Designing a nanobody against a Hyphomicrobiales toxin

A tyrosine on one strand of this Hyphomicrobiales toxin is surrounded by the starting nanobody's CDR2 loop. Nearby, the binder's framework meets a target helix and its CDR3 reaches across the adjoining surface. Every structure and binding effect here, however plausible, is computed rather than measured.

Target: MDIRWSDEKNDLLKLKFGFGFERIIIALSDGKLLSDRHHVNEERYPHQRQLIIEIEAYAFVVPYVETEDGIFLKTFFPSRKATRDYLKGEAP

Starting nanobody, numbered sequentially: QVQLQESGGGLVQAGGSLRLSCAVSGSISDFDIMGWYRQAPGKQREFVASIYDDDTIFYRDSVKGRFTISRDNAKNTVYLQMNSLKPEDTAVYYCNADQDGDDYDYYANQYWGQGTQVTVSS

In silico complex, binder last:
């Protein structure tokens, strides 16, 4: 599976959060994938999915699209709700 | 209308310390993330430290062990304690507050202060 992203977007994420998509790869390798789900706004983003990833005991949402050879990561952001749902409470 | 106001900057010798404060006109518990960023002349604004609603903290690698972010919810204030300062820490420091507008989608709202100058002389 090939995992790719925009280098320009990655640079912006590093400036904003202090890390980029490489940290997402590390978290996946460490078994920190919490969920892989459809985008919450399927009407607006019918072809996007979301990885839910744990980093430092906080949950990050990683929107992505599928490609012929793998996935393309669009962005990431921390989520208070995902942290509560996956790390601090029990999902139904 | 949310306003952020930084204070505590100044001129300090290398190896010295400063404590920055960021006063928020609303409740800081309303924000998912509070953080500090800095911008040196001719460079892009860069991440320094952040504190999340559950007290999860991230630091830029170059400041780990020297800087400490904290908050006081009763005073609606976020702090950045900066120790062992180096000339490369010279920058305008900005406070930032992030409020997620919709769960599992993206950050919708960011608020920035006007900045406070930190100058570290060699």
């Amino acid at each position: 599976m090939d995992i790719r992203w925009s280098d320009e977007k990655n640079d912006l994420l590093k400036l904003k959060f202090g890390f980029g998509f490489e940290r997402i790869i590390i978290a996946l390798s460490d078994g920190k994938l919490l969920s892989d789900r459809h985008h919450v706004n399927e009407e607006r983003y019918p072809h996007q999915r979301q990885l839910i990833i744990e980093i430092e005991a906080y949950a990050f949402v990683v929107p992505y699209v599928e490609t012929e050879d793998g996935i393309f990561l669009k962005t990431f952001f921390p989520s208070r709700k995902a942290t509560r749902d996956y790390l601090k409470g029990e999902a139904p | 209308q949310v306003q952020l106001q930084e204070s505590g900057g100044g001129l300090v010798q290398a190896g010295g310390s400063l404590r920055l404060s960021c006063a928020v006109s609303g409740s800081i518990s309303d924000f998912d993330i509070m953080g500090w960023y800095r911008q040196a002349p001719g460079k892009q604004r860069e991440f320094v430290a952040s504190i999340y609603d559950d007290d999860t903290i991230f630091y830029r690698d170059s400041v780990k062990g020297r800087f400490t972010i904290s908050r006081d919810n009763a005073k609606n204030t976020v702090y950045l304690q900066m120790n062992s300062l180096k000339p490369e820490d010279t920058a305008v420091y900005y406070c930032n507050a992030d409020q997620d507008g919709d769960d599992y989608d993206y950050y919708a709202n960011q608020y920035w202060g006007q900045g406070t100058q930190v100058t570290v002389s060699s």

Each variant is made from, and compared with, the best design so far, called the working design. All swaps are in the binder.

Does the T56N variant still hold onto the target as well as before? Prediction: No, it holds on far less well. In CDR2, T56 rests against the target's Y58. With asparagine, no reliable bound arrangement emerges. Threonine's methyl group and branched shape may suit the ring better than a polar amide does.

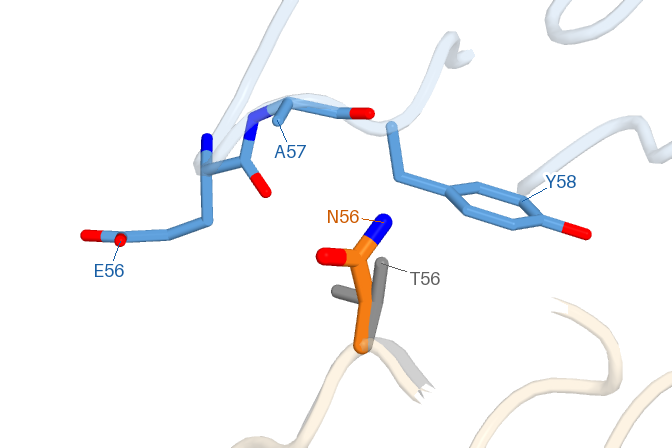
T56N laid onto the earlier pose near target E56, A57 and Y58, with the old side chain gray, the new one orange and target residues blue. Throughout, dashed lines are the polar contacts of just the one model drawn; the text goes by what most predictions agree on, which may be fewer bonds.

Is binding enhanced by the D30N/D98T/Y107N variant? Prediction: Yes, enhanced. Of CDR1's D30 and CDR3's D98 and Y107, only D98 even brushes the target, at K16, and none of the replacements makes a lasting contact. The binder's Y106 gains a hydrogen bond to target K16, so the benefit may be indirect, and no single swap can be credited. All three enter the working design.

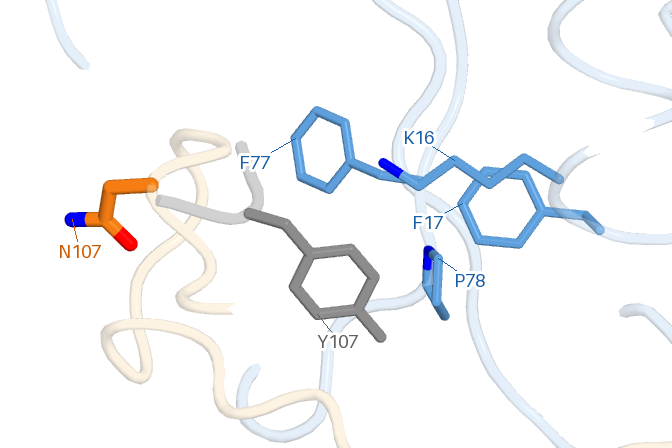
Y107N with target K16, F17, F77 and P78.

Would D103Y tighten or loosen the grip on the target? Prediction: Loosen it. In CDR3, D103 only grazes target S79 and K81. Tyrosine lies against K81 and hydrogen-bonds to target D85, but the binder's D102 loses its salt bridge with target R84. That loss, with less negative charge beside a basic patch, may outweigh the gains.

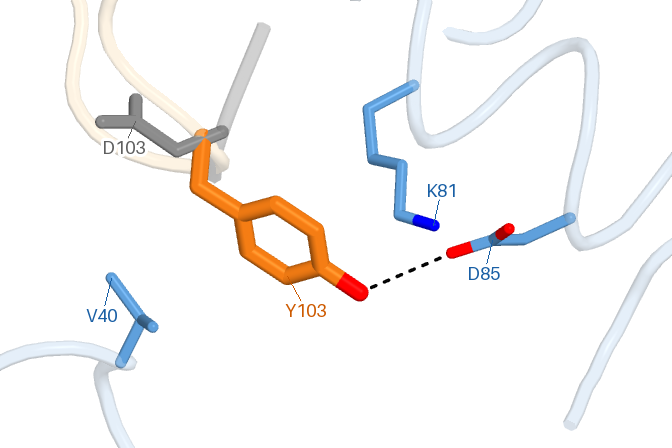
D103Y with target V40, K81 and D85.

Does the D100I variant hold on as well as before? Prediction: Yes, about as well. CDR3's D100 hydrogen-bonds to the backbone of target R80. Isoleucine instead leans on target P78, while the binder's Y104 picks up target V61. The polar loss and nonpolar gains seem to cancel, and the swap is not kept.

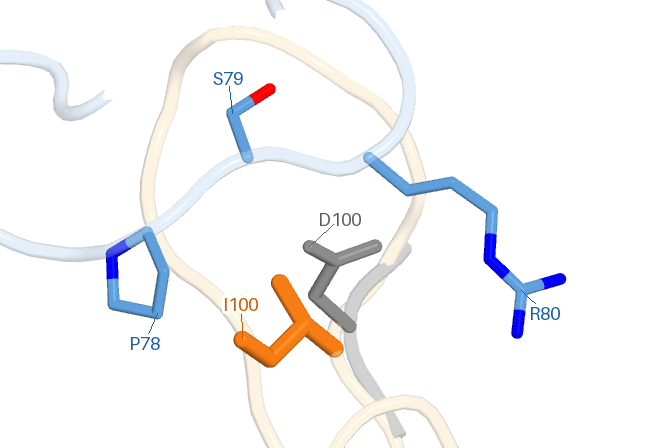
D100I with target P78, S79 and R80.

Is binding enhanced by F58K? Prediction: No, greatly diminished. CDR2's F58 nestles among target F19, I55, E56 and F60, and the lysine variant finds no dependable docking position. Despite the nearby glutamate, this patch is mostly hydrophobic, so a flexible, charged side chain is probably a poor substitute for the ring.

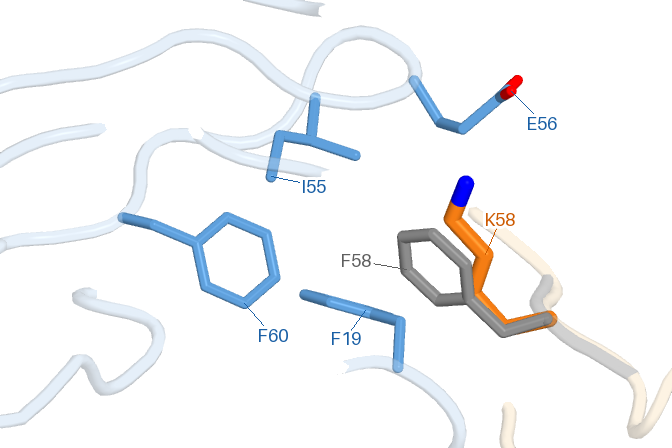
F58K laid onto the earlier pose, with target F19, I55, E56 and F60.

Would S29P tighten or loosen the grip? Prediction: Neither, likely. S29 in CDR1 just skims target R80, and proline makes no persistent contact. There seems little to lose at this edge, and serine stays.

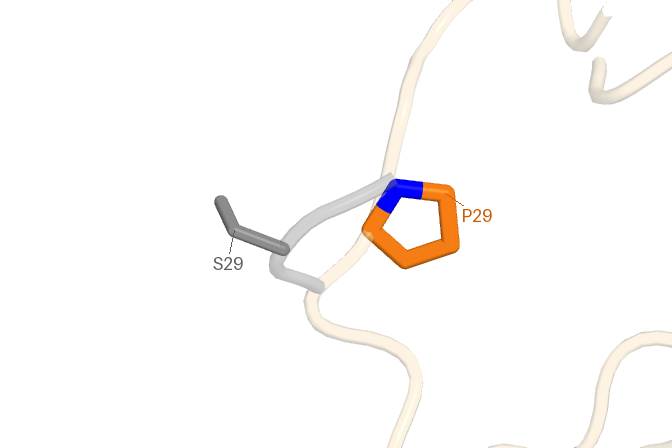
S29P with the old binder laid onto the new pose and no target residue close enough to draw.

Does the Y104D variant hold on as well as before? Prediction: No, it holds on less well. CDR3's Y104 touches target R37, V40, I52, K81, A82 and Y86, and forms a backbone hydrogen bond with Q50 and another hydrogen bond with D85. Aspartate retains only V40, and the bond from binder Y106 to target K16 also disappears. Either loss could contribute in this design.

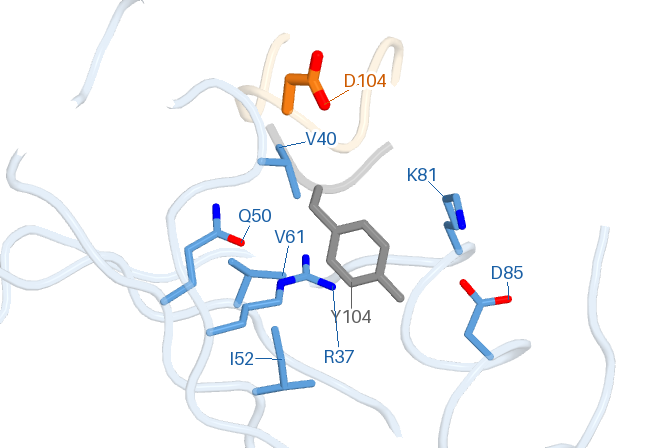
Y104D with target R37, V40, Q50, I52, V61, K81 and D85.

Is binding enhanced by Y106W? Prediction: No, essentially unaltered. In CDR3, Y106 hydrogen-bonds to target K16 and sits against F77. Tryptophan spreads over target F17, F77 and P78 but gives up that bond, and the salt bridge from binder D102 to target R84 goes too. Broader nonpolar contact apparently just offsets the losses, so tyrosine remains.

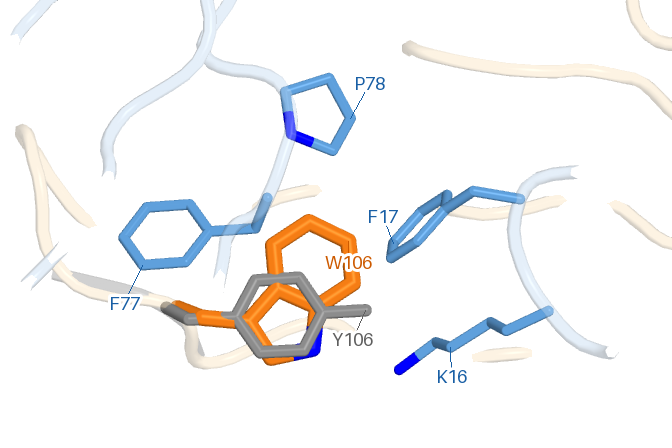
Y106W with target K16, F17, F77 and P78.

Would Q110D tighten or loosen the grip? Prediction: Tighten it, by a lot. Q110, late in CDR3, hardly reaches target K16, whereas aspartate forms a salt bridge with it. The binder's N96 also hydrogen-bonds to K16, and its Y52 and D53 gain contact with target F60 and Y58, respectively. Framework Q44 and F47 let go of target L15, and F47 also leaves K16. Giving the lysine a charged partner plausibly more than repays these losses. Q110D joins the working design.

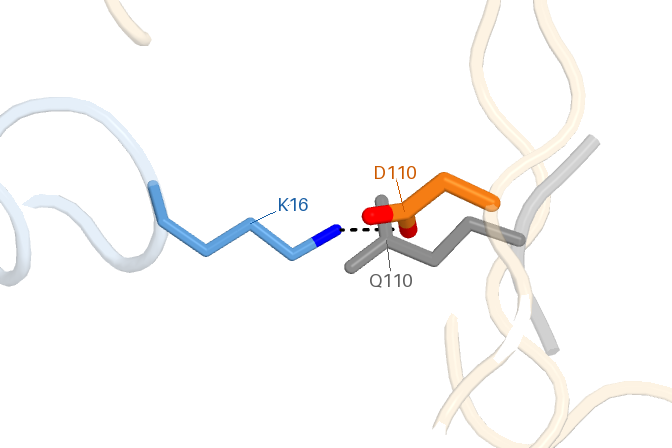
Q110D with target K16.

Does the T98V variant hold on as well as before? Prediction: No, it holds on less well. CDR3's T98 now hydrogen-bonds to target K16. Valine, similar in shape but lacking the hydroxyl, scarcely meets the lysine, and the bond from binder N96 to K16 vanishes too. Binder Q44 and F47 regain target L15 and binder D32 settles against target R80, but these gains apparently cannot replace the polar network.

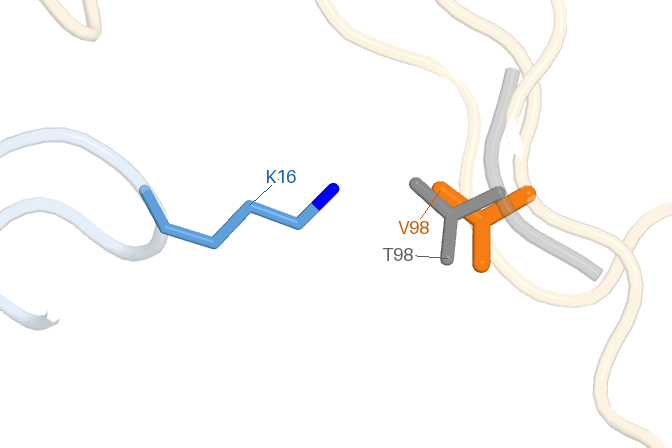
T98V with target K16.

Is binding enhanced by Y104D in the present working design? Prediction: No, essentially unaltered. Y104 again has a broad footprint, covering target V40, I52, V61, K81, A82 and Y86, with hydrogen bonds involving Q50 and D85. Aspartate keeps V40 and makes a backbone hydrogen bond with target H39. The contacts do not explain why this costs so little, though the new salt bridge to K16 may make the tyrosine dispensable. The swap is not adopted.

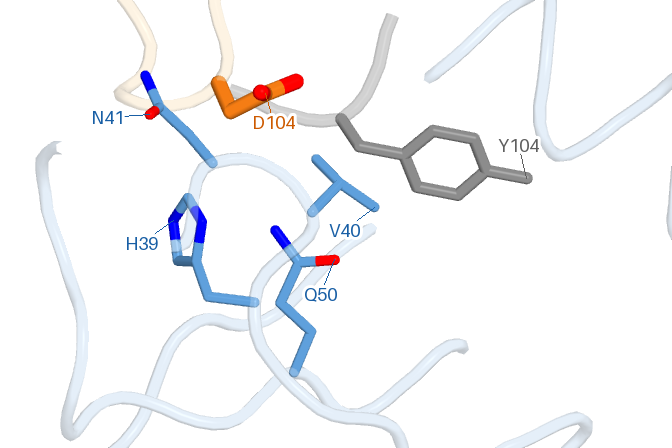
Y104D with the old binder laid onto the new pose, showing target H39, V40, N41 and Q50.

Would I33E/D103K/Y104W tighten or loosen the grip? Prediction: Loosen it sharply. The nanobody docks differently. In CDR1, I33 lies against target F17, whereas E33 forms salt bridges with target K9 and K16. In CDR3, D103 skirts target F77, S79 and K81, whereas K103 meets H47, and W104 keeps none of the tyrosine's contacts. Adding charge at a hydrophobic contact, reversing another charge or enlarging the ring could each be responsible.

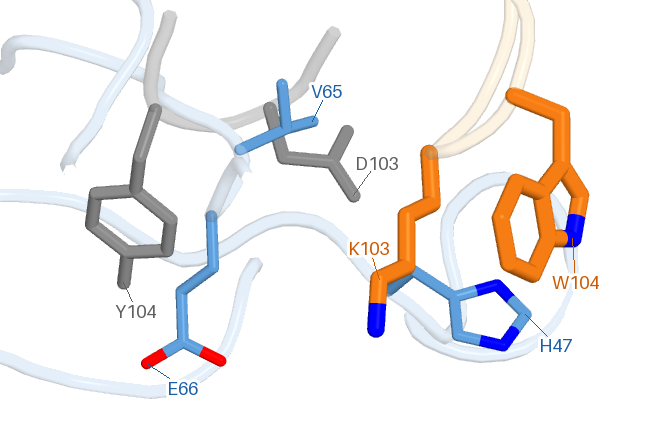
Y104W and D103K with the old binder laid onto the new pose, showing target H47, V65 and E66.

Does the working design hold on as well with D100I now? Prediction: Yes, and even better. Here D100 no longer bonds to target R80 and only brushes P78. Isoleucine presses against that proline, while binder Q44 regains target L15 and binder T98 lies closer against K16. With no hydrogen bond to sacrifice this time, the nonpolar contact is probably a net gain. D100I is carried forward.

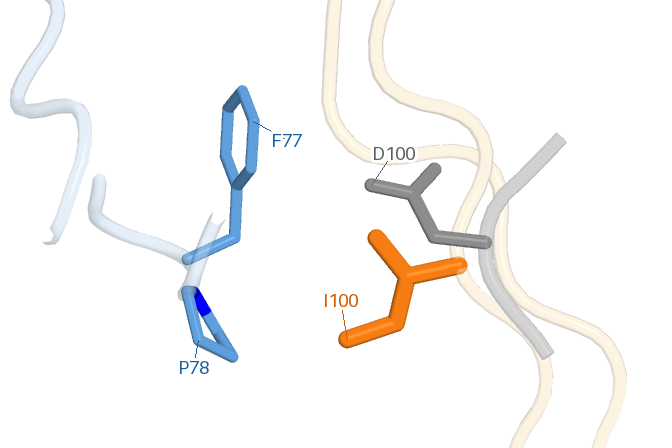
D100I with target F77 and P78.

Is binding enhanced by F31L? Prediction: No, essentially unaltered. CDR1's F31 has only a glancing contact with target R80, and L31 makes a backbone hydrogen bond with it. Such a bond needs no particular side chain, and the ring seems to add little. Phenylalanine stays.

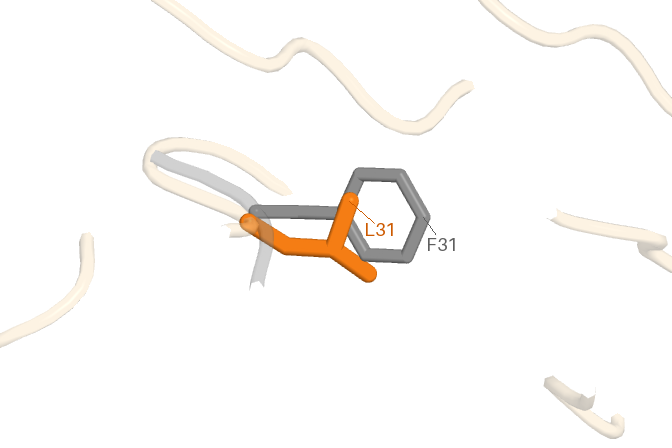
F31L, with no target residue close enough to draw.

Would Y52D tighten or loosen the grip? Prediction: Loosen it severely. CDR2's Y52 fits against target Y58, F60 and P78, and with aspartate the complex cannot be placed with confidence. A short, charged side chain would presumably leave these rings uncovered and be costly to bury.

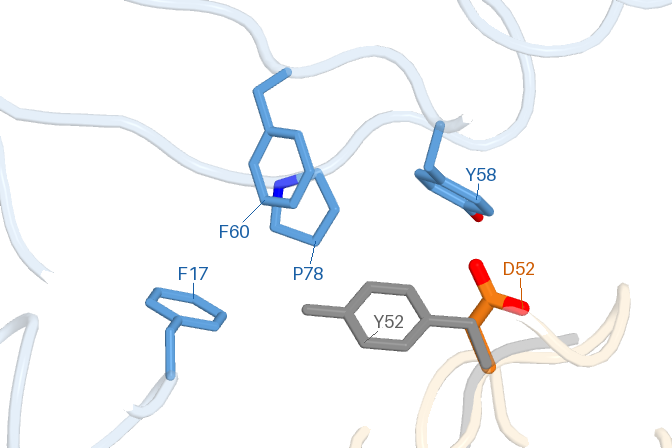
Y52D laid onto the earlier pose, with target F17, Y58, F60 and P78.

Does the D32E variant hold on as well as before? Prediction: No, it holds on less well. CDR1's D32 forms a salt bridge with target R80. Glutamate preserves it and adds contact with the arginine, so the contacts do not explain the decline. The longer side chain may simply fit less comfortably.

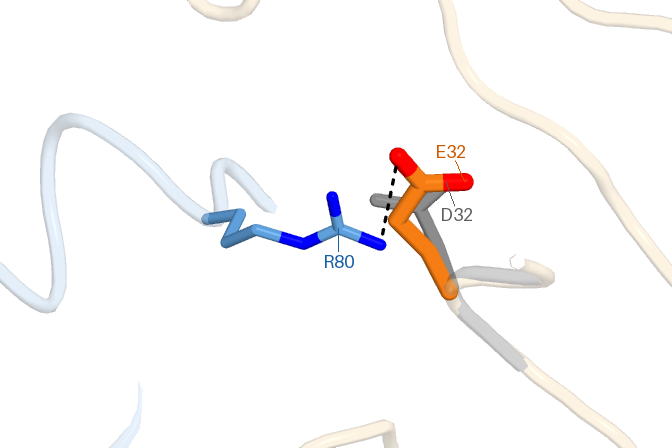
D32E with target R80.

Is binding enhanced by Y104D now that I100 is in place? Prediction: No, essentially unaltered. Y104 by now touches only target V40, and aspartate does the same. With so little at stake, the two seem interchangeable, and tyrosine stays.

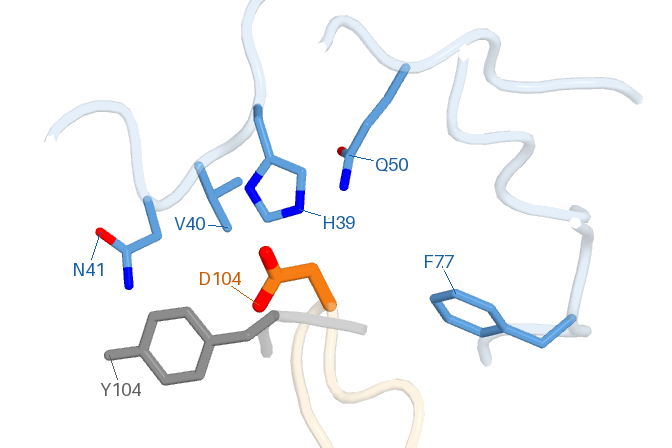
Y104D with target H39, V40, N41, Q50 and F77.

The best design overall carries D30N/D98T/D100I/Y107N/Q110D. Its modelled interface is confident, and it is predicted to bind far better than the starting nanobody.

Final design: QVQLQESGGGLVQAGGSLRLSCAVSGSISNFDIMGWYRQAPGKQREFVASIYDDDTIFYRDSVKGRFTISRDNAKNTVYLQMNSLKPEDTAVYYCNATQIGDDYDYNANDYWGQGTQVTVSS

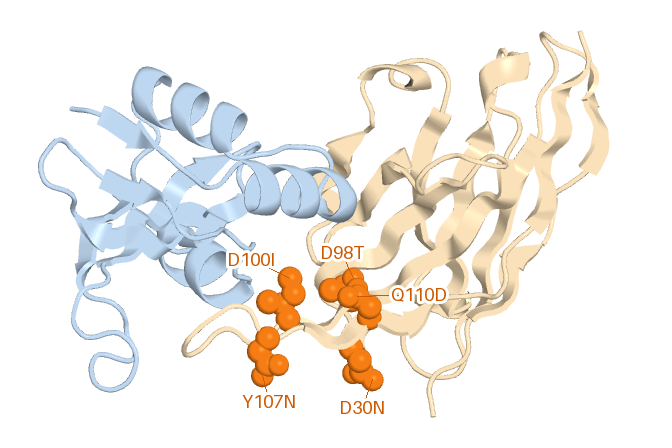
The final complex, with the target pale blue, the binder pale orange and side chains that differ from the start as orange spheres.

The predictions favor a binder that covers the target's hydrophobic patch at F19, I55, Y58, F60 and P78, with aromatic rings at binder positions 52 and 58 and threonine at 56. Binder I33 and I100 extend this cover over target F17 and P78, with isoleucine at 100 helping when it displaces no hydrogen bond. They also favor polar partners for target K16: aspartate at binder 110, a hydroxyl at 98 and the amide of N96. Binder D32 and D53 pair with target R80, and binder D54 with K88, although only position 32 is varied among these, and there aspartate is preferred to glutamate.

Binder positions 29, 31 and 106 tolerate the swaps tried, as does 104 once D110 is present. The predictions argue against charge at 52 or 58, asparagine at 56, valine at 98 and tyrosine at 103, and against assuming that more contacts mean a tighter grip.